# Designing a minibinder against a cystatin domain-containing protein

The target is a cystatin domain-containing protein from the alga Guillardia theta, possibly only one domain of it, and the binder is a 71-residue minibinder.

Target sequence: MMTGGAGAEQNVTAEEKSIVEKVWPEVLKQRQKEYVSYEPKTFKAQVVAGMNYFVKVMAKTASGEECFVLKIYKPLPHMGSDLQLSGIKESSASDAIEHF

Starting binder sequence: MTEEQRELLDIVLGAILYDPKEGLIMLREYMQQNGFSARQISRILRSFKDNGMSAEEIARVAKRIVEKHLQ

Predicted starting complex, target first:
């Protein structure tokens, strides 16, 4: 296994917000719904052959709110900058981020 | 240190040599994953900046620091 444990859960910065923005079209495609708004809140990072970002997002639909964690792979620098949405897991504001 | 820790360290050091900005982000997270305190990480990263170290110097020093810490 090439992974260590995930780092501590941290508040997102402009970096993680940008990462989520870039994958957001794929999030919409997979969840097959429209959101009024979304806000990335916290994240954990995990070093692999690249980086896995686990980002907790609060998102609003016309009828309510949802909370989920996005798993986003960022390749090593020499491999380009294509981010890959590799998973979405249901969560809540109070749940800790767990890697998956 | 485990073989997995060594393999990930080699990946991080290679990233530093290729793209120091991204490589240092990876190094920070690697150290956090491997039991360095926030204070230790901050001091290490600041020393690289304050001493104006090249990517090659950073990779060599980071390797030494991590290997000593994980012994």
């Amino acid at each position: 296994m090439m992974t260590g444990g995930a780092g501590a859960e941290q508040n997102v910065t402009a970096e993680e917000k940008s990462i989520v923005e870039k994958v957001w079209p794929e999030v919409l495609k997979q969840r097959q719904k429209e959101y009024v708004s979304y806000e990335p809140k916290t994240f954990k990072a995990q070093v692999v052959a690249g980086m896995n970002y686990f980002v907790k997002v609060m998102a609003k639909t016309a009828s309510g709110e949802e909370c989920f964690v996005l798993k986003i792979y960022k390749p090593l620098p020499h491999m380009g900058s294509d981010l890959q949405l590799s998973g979405i897991k249901e969560s809540s504001a109070s749940d800790a981020i767990e890697h998956f | 240190m485990t073989e997995e820790q060594r393999e990930l360290l080699d990946i991080v050091l290679g990233a530093i040599l290729y793209d120091p900005k991204e490589g240092l982000i990876m190094l920070r997270e690697y150290m956090q994953q491997n039991g360095f305190s926030a204070r230790q990480i901050s001091r290490i990263l600041r020393s690289f900046k304050d001493n104006g170290m090249s990517a090659e110097e950073i990779a060599r020093v980071a390797k030494r620091i991590v290997e000593k810490h994980l012994q």

Every structure and every effect described here was computed with a structure prediction model, and none was measured in the laboratory.

## 1. E4->P and Q33->A

The first variant changed two helical residues of the starting binder. E4, on helix 1, had no steady contact with the target. Q33, on helix 2, lay against the target's G5, A6, Q46 and V47, and its side chain hydrogen-bonded to the backbone of V47.

Together, E4->P and Q33->A, the latter within the binding region of the binder, strongly disfavored predicted binding to the target. The model no longer settled on a reliable docked arrangement, so no new contacts can be read. One likely factor is that alanine cannot make the side-chain hydrogen bond that Q33 made. The parent sequence stayed as it was.

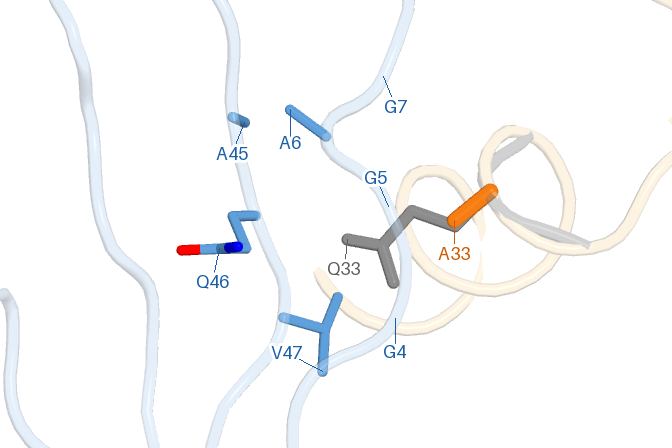
Close-up of the binder's Q33->A, laid onto the earlier design's pose, with the old side chain in gray, the new one in orange and target residues including A6, Q46 and V47 in blue. Here and below, any dashes link polar atoms that lie close in one sampled model; the text counts only contacts that most of the models share.

## 2. L8->D and A15->Y

Both substitutions fell on helix 1. L8 rested on the target's V47 and V48, while A15 touched the target's P77.

By the model's reckoning, the L8->D, A15->Y variant was a much weaker binder than the running best. Again there was no dependable pose to inspect. Aspartate probably suited the site poorly, since it would put a negative charge where a greasy side chain had met two valines, but the larger tyrosine arrived with it and may share the blame. The parent sequence was kept.

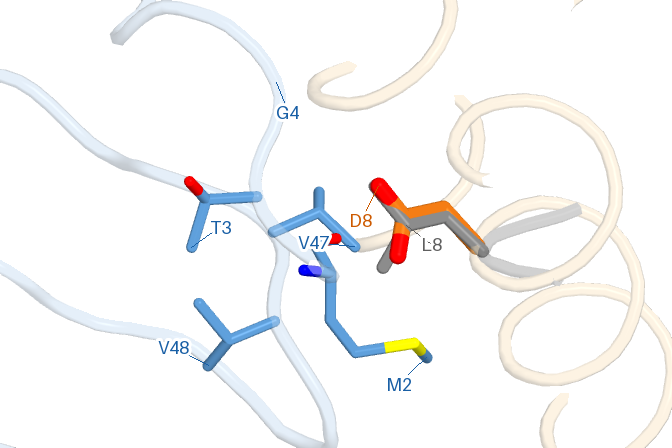
Close-up of the binder's L8->D, laid onto the earlier design's pose, with the target's V47 and V48 among the residues drawn.

## 3. Q5->V, Y18->E and E29->F

Q5, on helix 1, made no steady contact with the target. Y18, near the end of the same helix, lay against the target's P77 and H78. E29, on helix 2, sat over the target's A45 and M51.

Basically, this trio pushed predicted binding sharply upward, and the variant became the new parent sequence. E18 still touched P77 and H78 and now hydrogen-bonded to H78, both to its side chain and to its backbone. F29 kept A45 and M51 and added F43. V5 touched nothing steadily, and L8 and A15 each lost some contact. Replacing a charged side chain with an aromatic one beside F43, A45 and M51 plausibly helped, though the three effects cannot be separated.

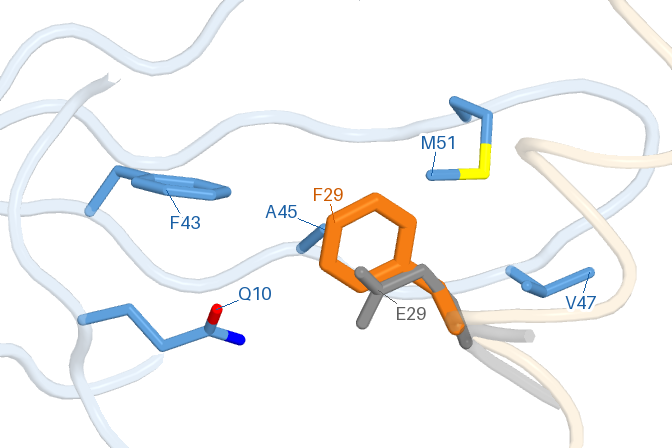
Close-up of the binder's E29->F, with the target's F43, A45 and M51 among the residues drawn.

## 4. I11->M and M26->L

Here two nonpolar residues were exchanged for other nonpolar ones. I11, on helix 1, packed against the target's A49 and L76. M26, on helix 2, covered the target's G50, M51 and L76.

I11->M with M26->L seemed to diminish predicted affinity, and the parent sequence was retained. M11 kept only A49, and L26 kept G50 and M51, so both positions lost L76. E18 also gave up its contact with P77 and its hydrogen bond to the backbone of H78. The poorer fit around L76 may explain the decline: hydrophobic character was preserved, but shape was not.

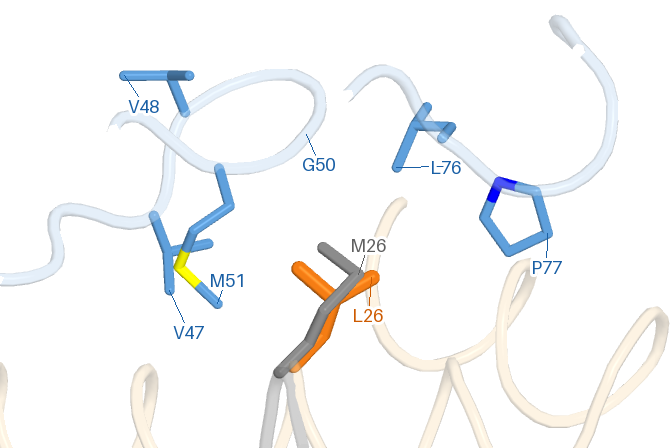
Close-up of the binder's M26->L, with the target's G50, M51 and L76 among the residues drawn.

## 5. I11->K and N34->S

I11 was changed again, this time to a charged residue, still starting from its contacts with the target's A49 and L76. N34, on helix 2, only grazed the target's M2.

Carrying I11->K and N34->S, the binder was predicted to attach to the target far less firmly, so the parent sequence stood. The pose shifted. K11 still reached A49 and L76, S34 touched nothing steadily, and L8, A15 and Y30 each gained a contact while E18 lost P77. Contact alone was evidently not enough; a likely reason is that lysine's charge is poorly matched to alanine and leucine.

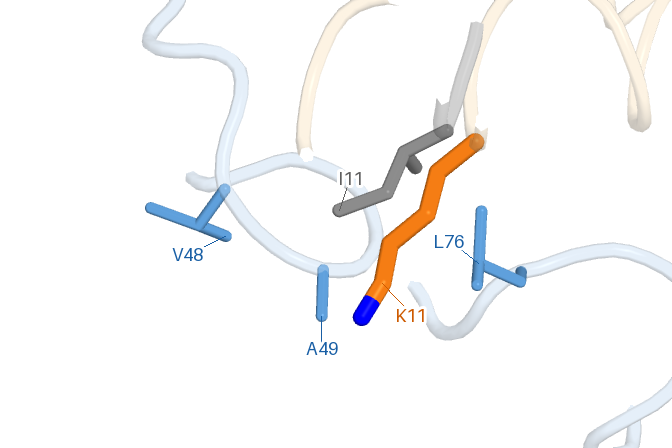
Close-up of the binder's I11->K, with the target's V48, A49 and L76 drawn.

## 6. E18->Q, D19->Y and F29->K

E18 hydrogen-bonded to the target's H78 and touched P77. Its neighbor D19, in the loop after helix 1, also touched P77. F29 lay on the target's F43, A45 and M51.

Introducing these three substitutions into the binder was predicted to lower its affinity for the target greatly. No trustworthy pose emerged, and the parent sequence was unchanged. The exchange at position 29 is a reasonable suspect, because lysine is charged and lacks the aromatic ring that had covered a largely nonpolar patch. This variant alone cannot prove it.

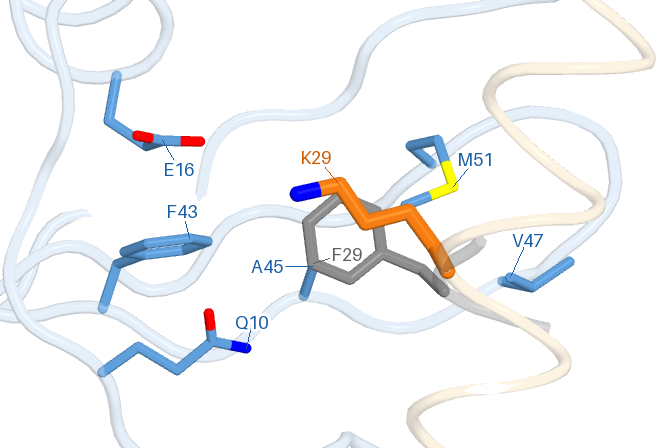
Close-up of the binder's F29->K, with the target's F43, A45 and M51 among the residues drawn.

## 7. L8->I, F29->K and Q33->N

F29->K returned in different company. In the parent sequence L8 touched the target's V48, F29 covered F43, A45 and M51, and Q33 packed on V47 while hydrogen-bonding to its backbone.

These substitutions within the binding region of the binder strongly disfavored predicted binding to the target, and the parent sequence remained in place. The docked arrangement was again unreliable. F29->K is the one change shared with the previous variant, which strengthens the suspicion that a charged side chain is unwelcome there, although L8->I and Q33->N could also have contributed.

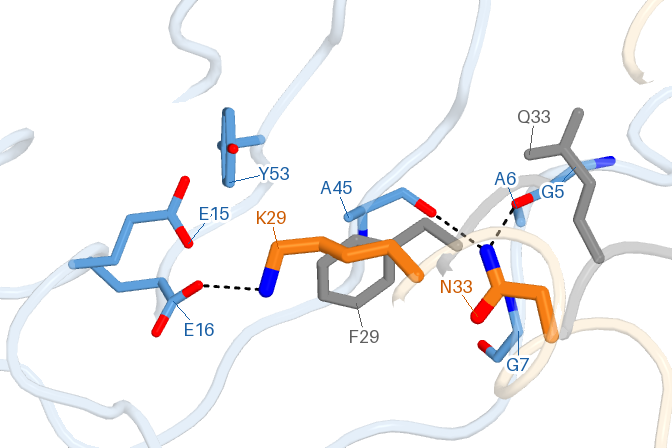
Close-up of the binder's F29->K and Q33->N, with target residues including A6, E15, E16 and A45 drawn.

## 8. A15->V and S47->K

A15, on helix 1, made only marginal contact with the target's P77. S47, on helix 3, had no steady contact with the target.

By the model's reckoning, the A15->V, S47->K variant was a stronger binder than the running best, and it became the parent sequence. V15 now packed firmly on P77, and L8 regained V47, while E18 lost P77. K47 still touched nothing steadily. The larger nonpolar side chain against proline is the likeliest source of the gain, but a contribution from K47 cannot be excluded.

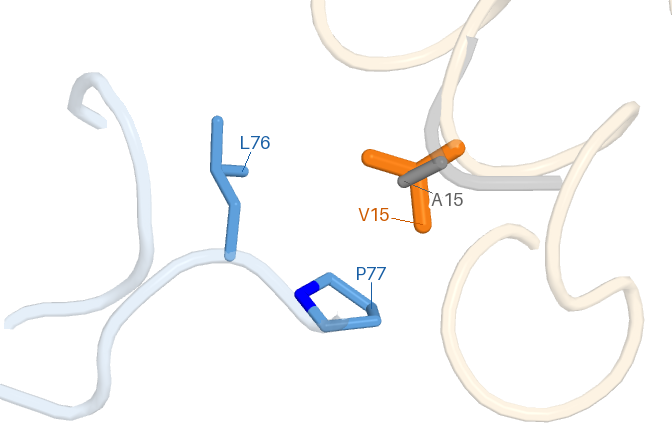
Close-up of the binder's A15->V, with the target's L76 and P77 drawn.

## 9. L8->I, E18->G and Q32->F

L8 touched the target's V47 and V48. E18 packed on H78 and hydrogen-bonded to its side chain and backbone. Q32, on helix 2, hydrogen-bonded to the target's Q10.

Basically, this combination pushed predicted binding downward, and the parent sequence was kept. I8 retained V47 but not V48, G18 had no steady contact, and F32 packed on Q10 without the hydrogen bond. Y30 gained V47. Glycine has no side chain with which to replace E18's interactions, a plausible part of the loss.

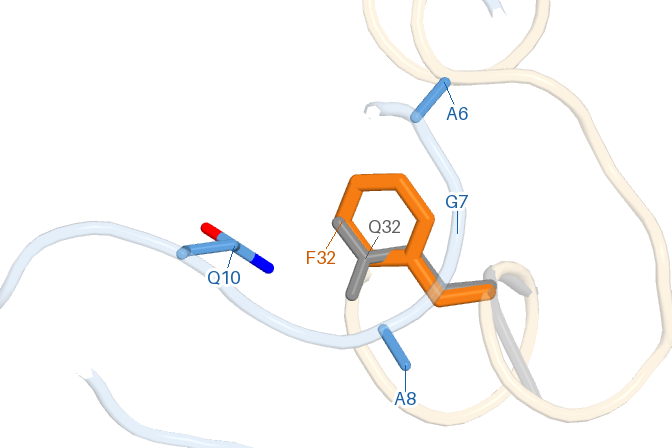
Close-up of the binder's Q32->F, with the target's A6, G7, A8 and Q10 drawn.

## 10. Q33->N and M53->L

Q33 packed on the target's A6 and V47 and hydrogen-bonded to the backbone of V47. M53, in a loop, lay away from the target.

Q33->N with M53->L seemed to enhance predicted affinity, and the pair was carried into the parent sequence. N33 now hydrogen-bonded to the backbone of both A45 and V47, and L53 remained out of contact. Asparagine keeps the amide group on a shorter side chain, which may suit this spot better. The silent change at position 53 leaves some doubt.

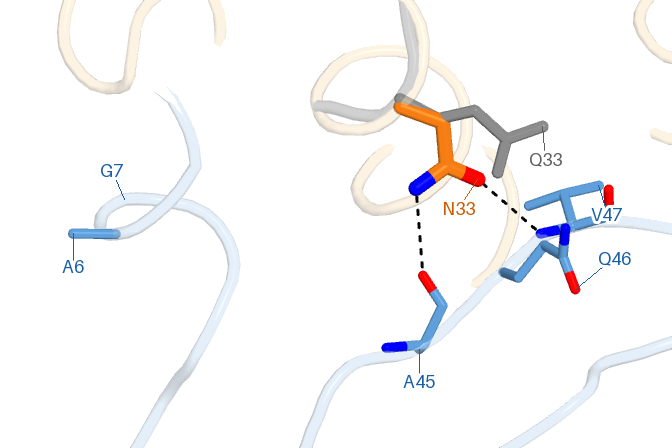
Close-up of the binder's Q33->N, with the target's A45, Q46 and V47 among the residues drawn.

## 11. D10->E and A38->S

Neither D10, on helix 1, nor A38, on helix 3, made steady contact with the target.

Carrying D10->E and A38->S, the binder was predicted to attach to the target with about equal firmness, and the parent sequence was not replaced. Both new residues stayed out of contact. E18 lost its hydrogen bond to the side chain of H78, with no clear penalty. Two mild changes away from the interface would be expected to matter little.

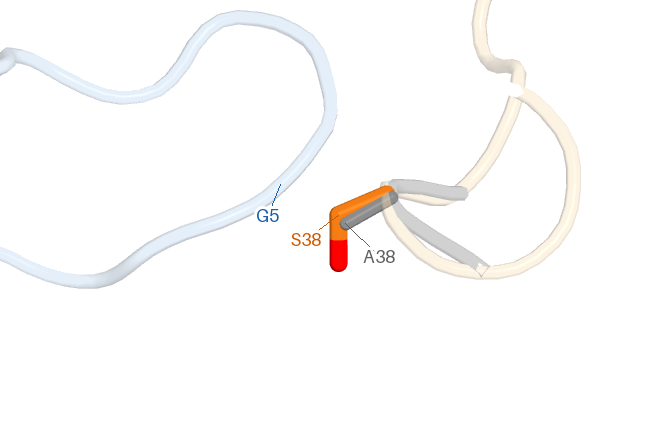
Close-up of the binder's A38->S, with the target's G5 drawn.

## 12. E18->I and M26->S

E18 hydrogen-bonded to the target's H78 and packed on it. M26 covered the target's G50, M51 and L76.

Introducing E18->I and M26->S into the binder was predicted to lower its affinity for the target greatly, so the parent sequence survived. I18 still packed on H78 but had no hydrogen bond. S26 only grazed V47 and M51, and D19 lost P77. Serine is small and polar, so it probably left the nonpolar surface around M51 and L76 poorly covered.

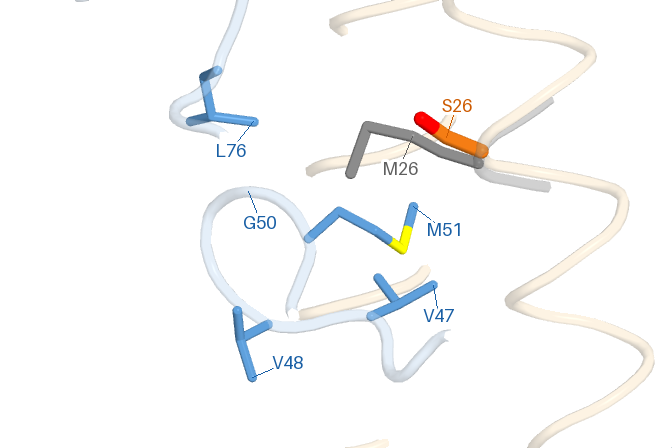
Close-up of the binder's M26->S, with the target's G50, M51 and L76 among the residues drawn.

## 13. E18->Q and F29->W

E18 again began with its hydrogen bond and packing on the target's H78, and F29 with its contacts to F43, A45 and M51.

This pair within the binding region of the binder had a roughly neutral influence on predicted binding to the target, and the parent sequence was kept. W29 retained all three contacts and added Q10 and K44, and Y30 gained V47. In exchange, Q18 merely grazed H78, D19 lost P77, and Q32 lost its hydrogen bond to Q10. The broader aromatic surface may have offset those losses.

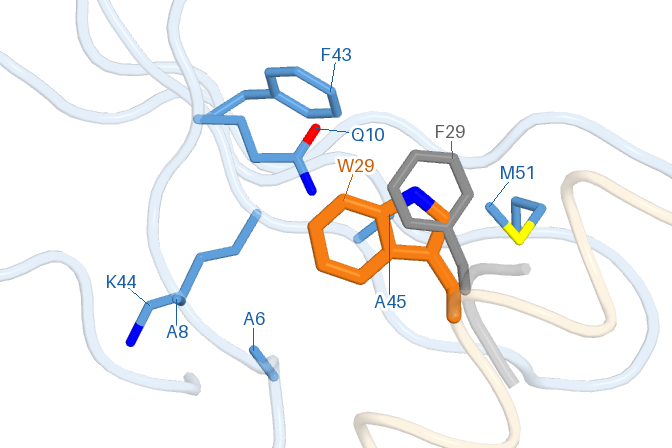
Close-up of the binder's F29->W, with the target's Q10, F43, K44 and M51 among the residues drawn.

## 14. E22->A, Y30->H and N33->L

All three sat on helix 2. E22 formed a salt bridge with the target's K74 and touched P77, Y30 brushed V47, and N33 hydrogen-bonded to the backbone of A45 and V47.

By the model's reckoning, this variant was a much weaker binder than the running best, which stayed the parent sequence. No dependable pose remained. Alanine cannot form a salt bridge and leucine's side chain cannot hydrogen-bond, so two polar anchors were probably removed at once; their separate costs are unknown.

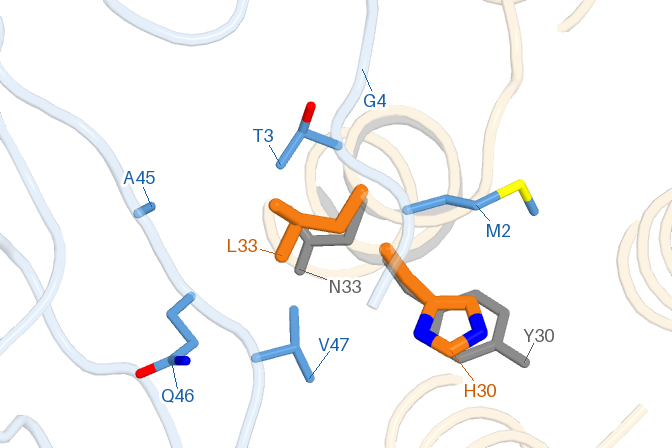
Close-up of the binder's Y30->H and N33->L, with the target's A45, Q46 and V47 among the residues drawn.

## 15. A38->S and L45->M

A38->S was tried with a new partner. A38 and L45, both on helix 3, had no steady contact with the target.

Basically, the pair pushed predicted binding almost nowhere, and the parent sequence was left alone. S38 just brushed the target's G4 and G5, M45 stayed out of contact, and D19 lost P77. So slight a new contact would not be expected to add much.

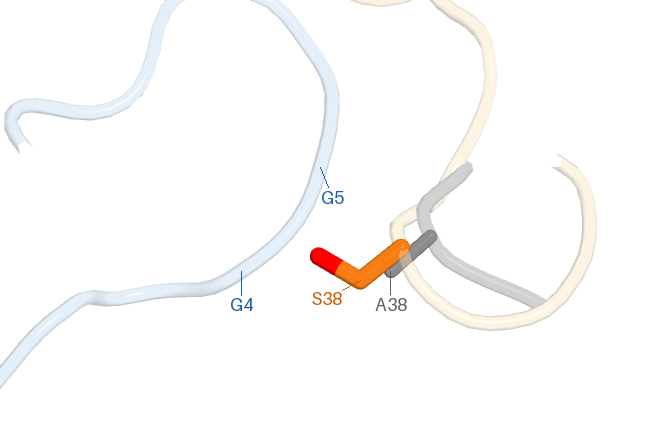
Close-up of the binder's A38->S, with the target's G4 and G5 drawn.

## 16. V15->A and D50->N

V15 packed on the target's P77, and this substitution restored the original alanine. D50, on helix 3, did not touch the target.

V15->A with D50->N seemed to diminish predicted affinity, so the parent sequence was retained. A15 still contacted P77, and N50 stayed clear of the target. Alanine's smaller nonpolar surface is the probable reason, in keeping with the earlier gain from A15->V, though D50->N came along too.

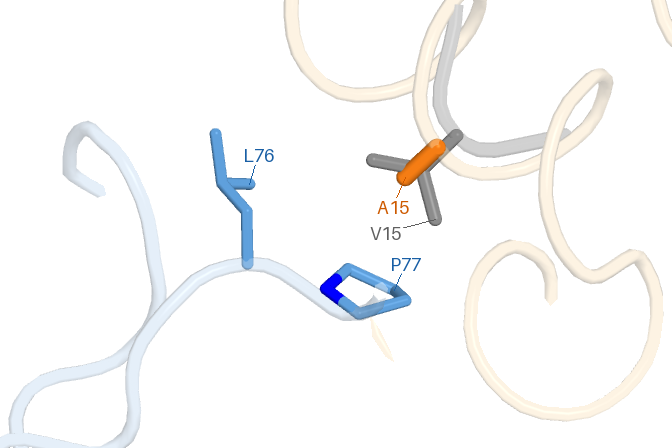
Close-up of the binder's V15->A, with the target's L76 and P77 drawn.

## The best design and what this target wants

The best design was the parent sequence left standing after the last variant. It differed from the start by Q5->V, A15->V, Y18->E, E29->F, Q33->N, S47->K and M53->L, and its predicted binding was far stronger.

Final binder sequence: MTEEVRELLDIVLGVILEDPKEGLIMLRFYMQNNGFSARQISRILRKFKDNGLSAEEIARVAKRIVEKHLQ

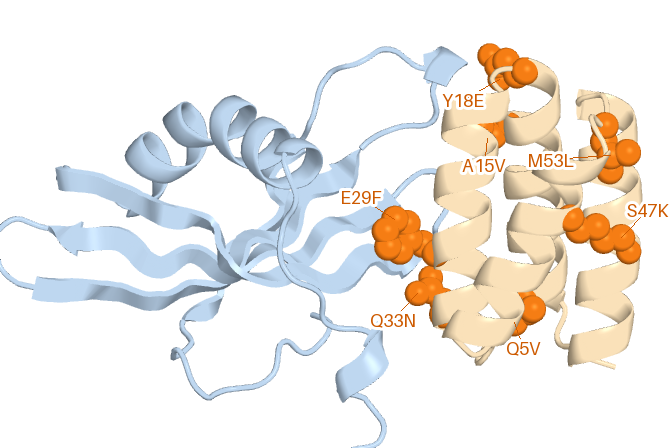
The whole final complex, with the target in pale blue, the binder in pale orange and the side chains that differ from the start as orange spheres.

The predictions favor a nonpolar core on the binder's first two helices. L8, I11, V15 and M26 met the target's V47, V48, A49, G50, M51, L76 and P77. Shape seemed to matter as well as greasiness, since even nonpolar replacements at 8, 11 and 26 appeared only in weaker variants. Position 29 favored an aromatic: phenylalanine served well, and tryptophan was tolerated alongside E18->Q.

Around that core, polar side chains needed specific partners. N33 reached the backbone of A45 and V47, E22 paired with K74, and Q32 bonded to Q10. At position 18, glutamate engaged H78; glutamine was tolerated beside F29->W, while glycine and isoleucine appeared only in weaker variants.

The predictions advise against charge at positions 8, 11 and 29, a small polar residue at 26, and side chains at 33 that cannot hydrogen-bond. Most of these lessons come from combined substitutions, so they are best held as well-supported suspicions and tested one change at a time.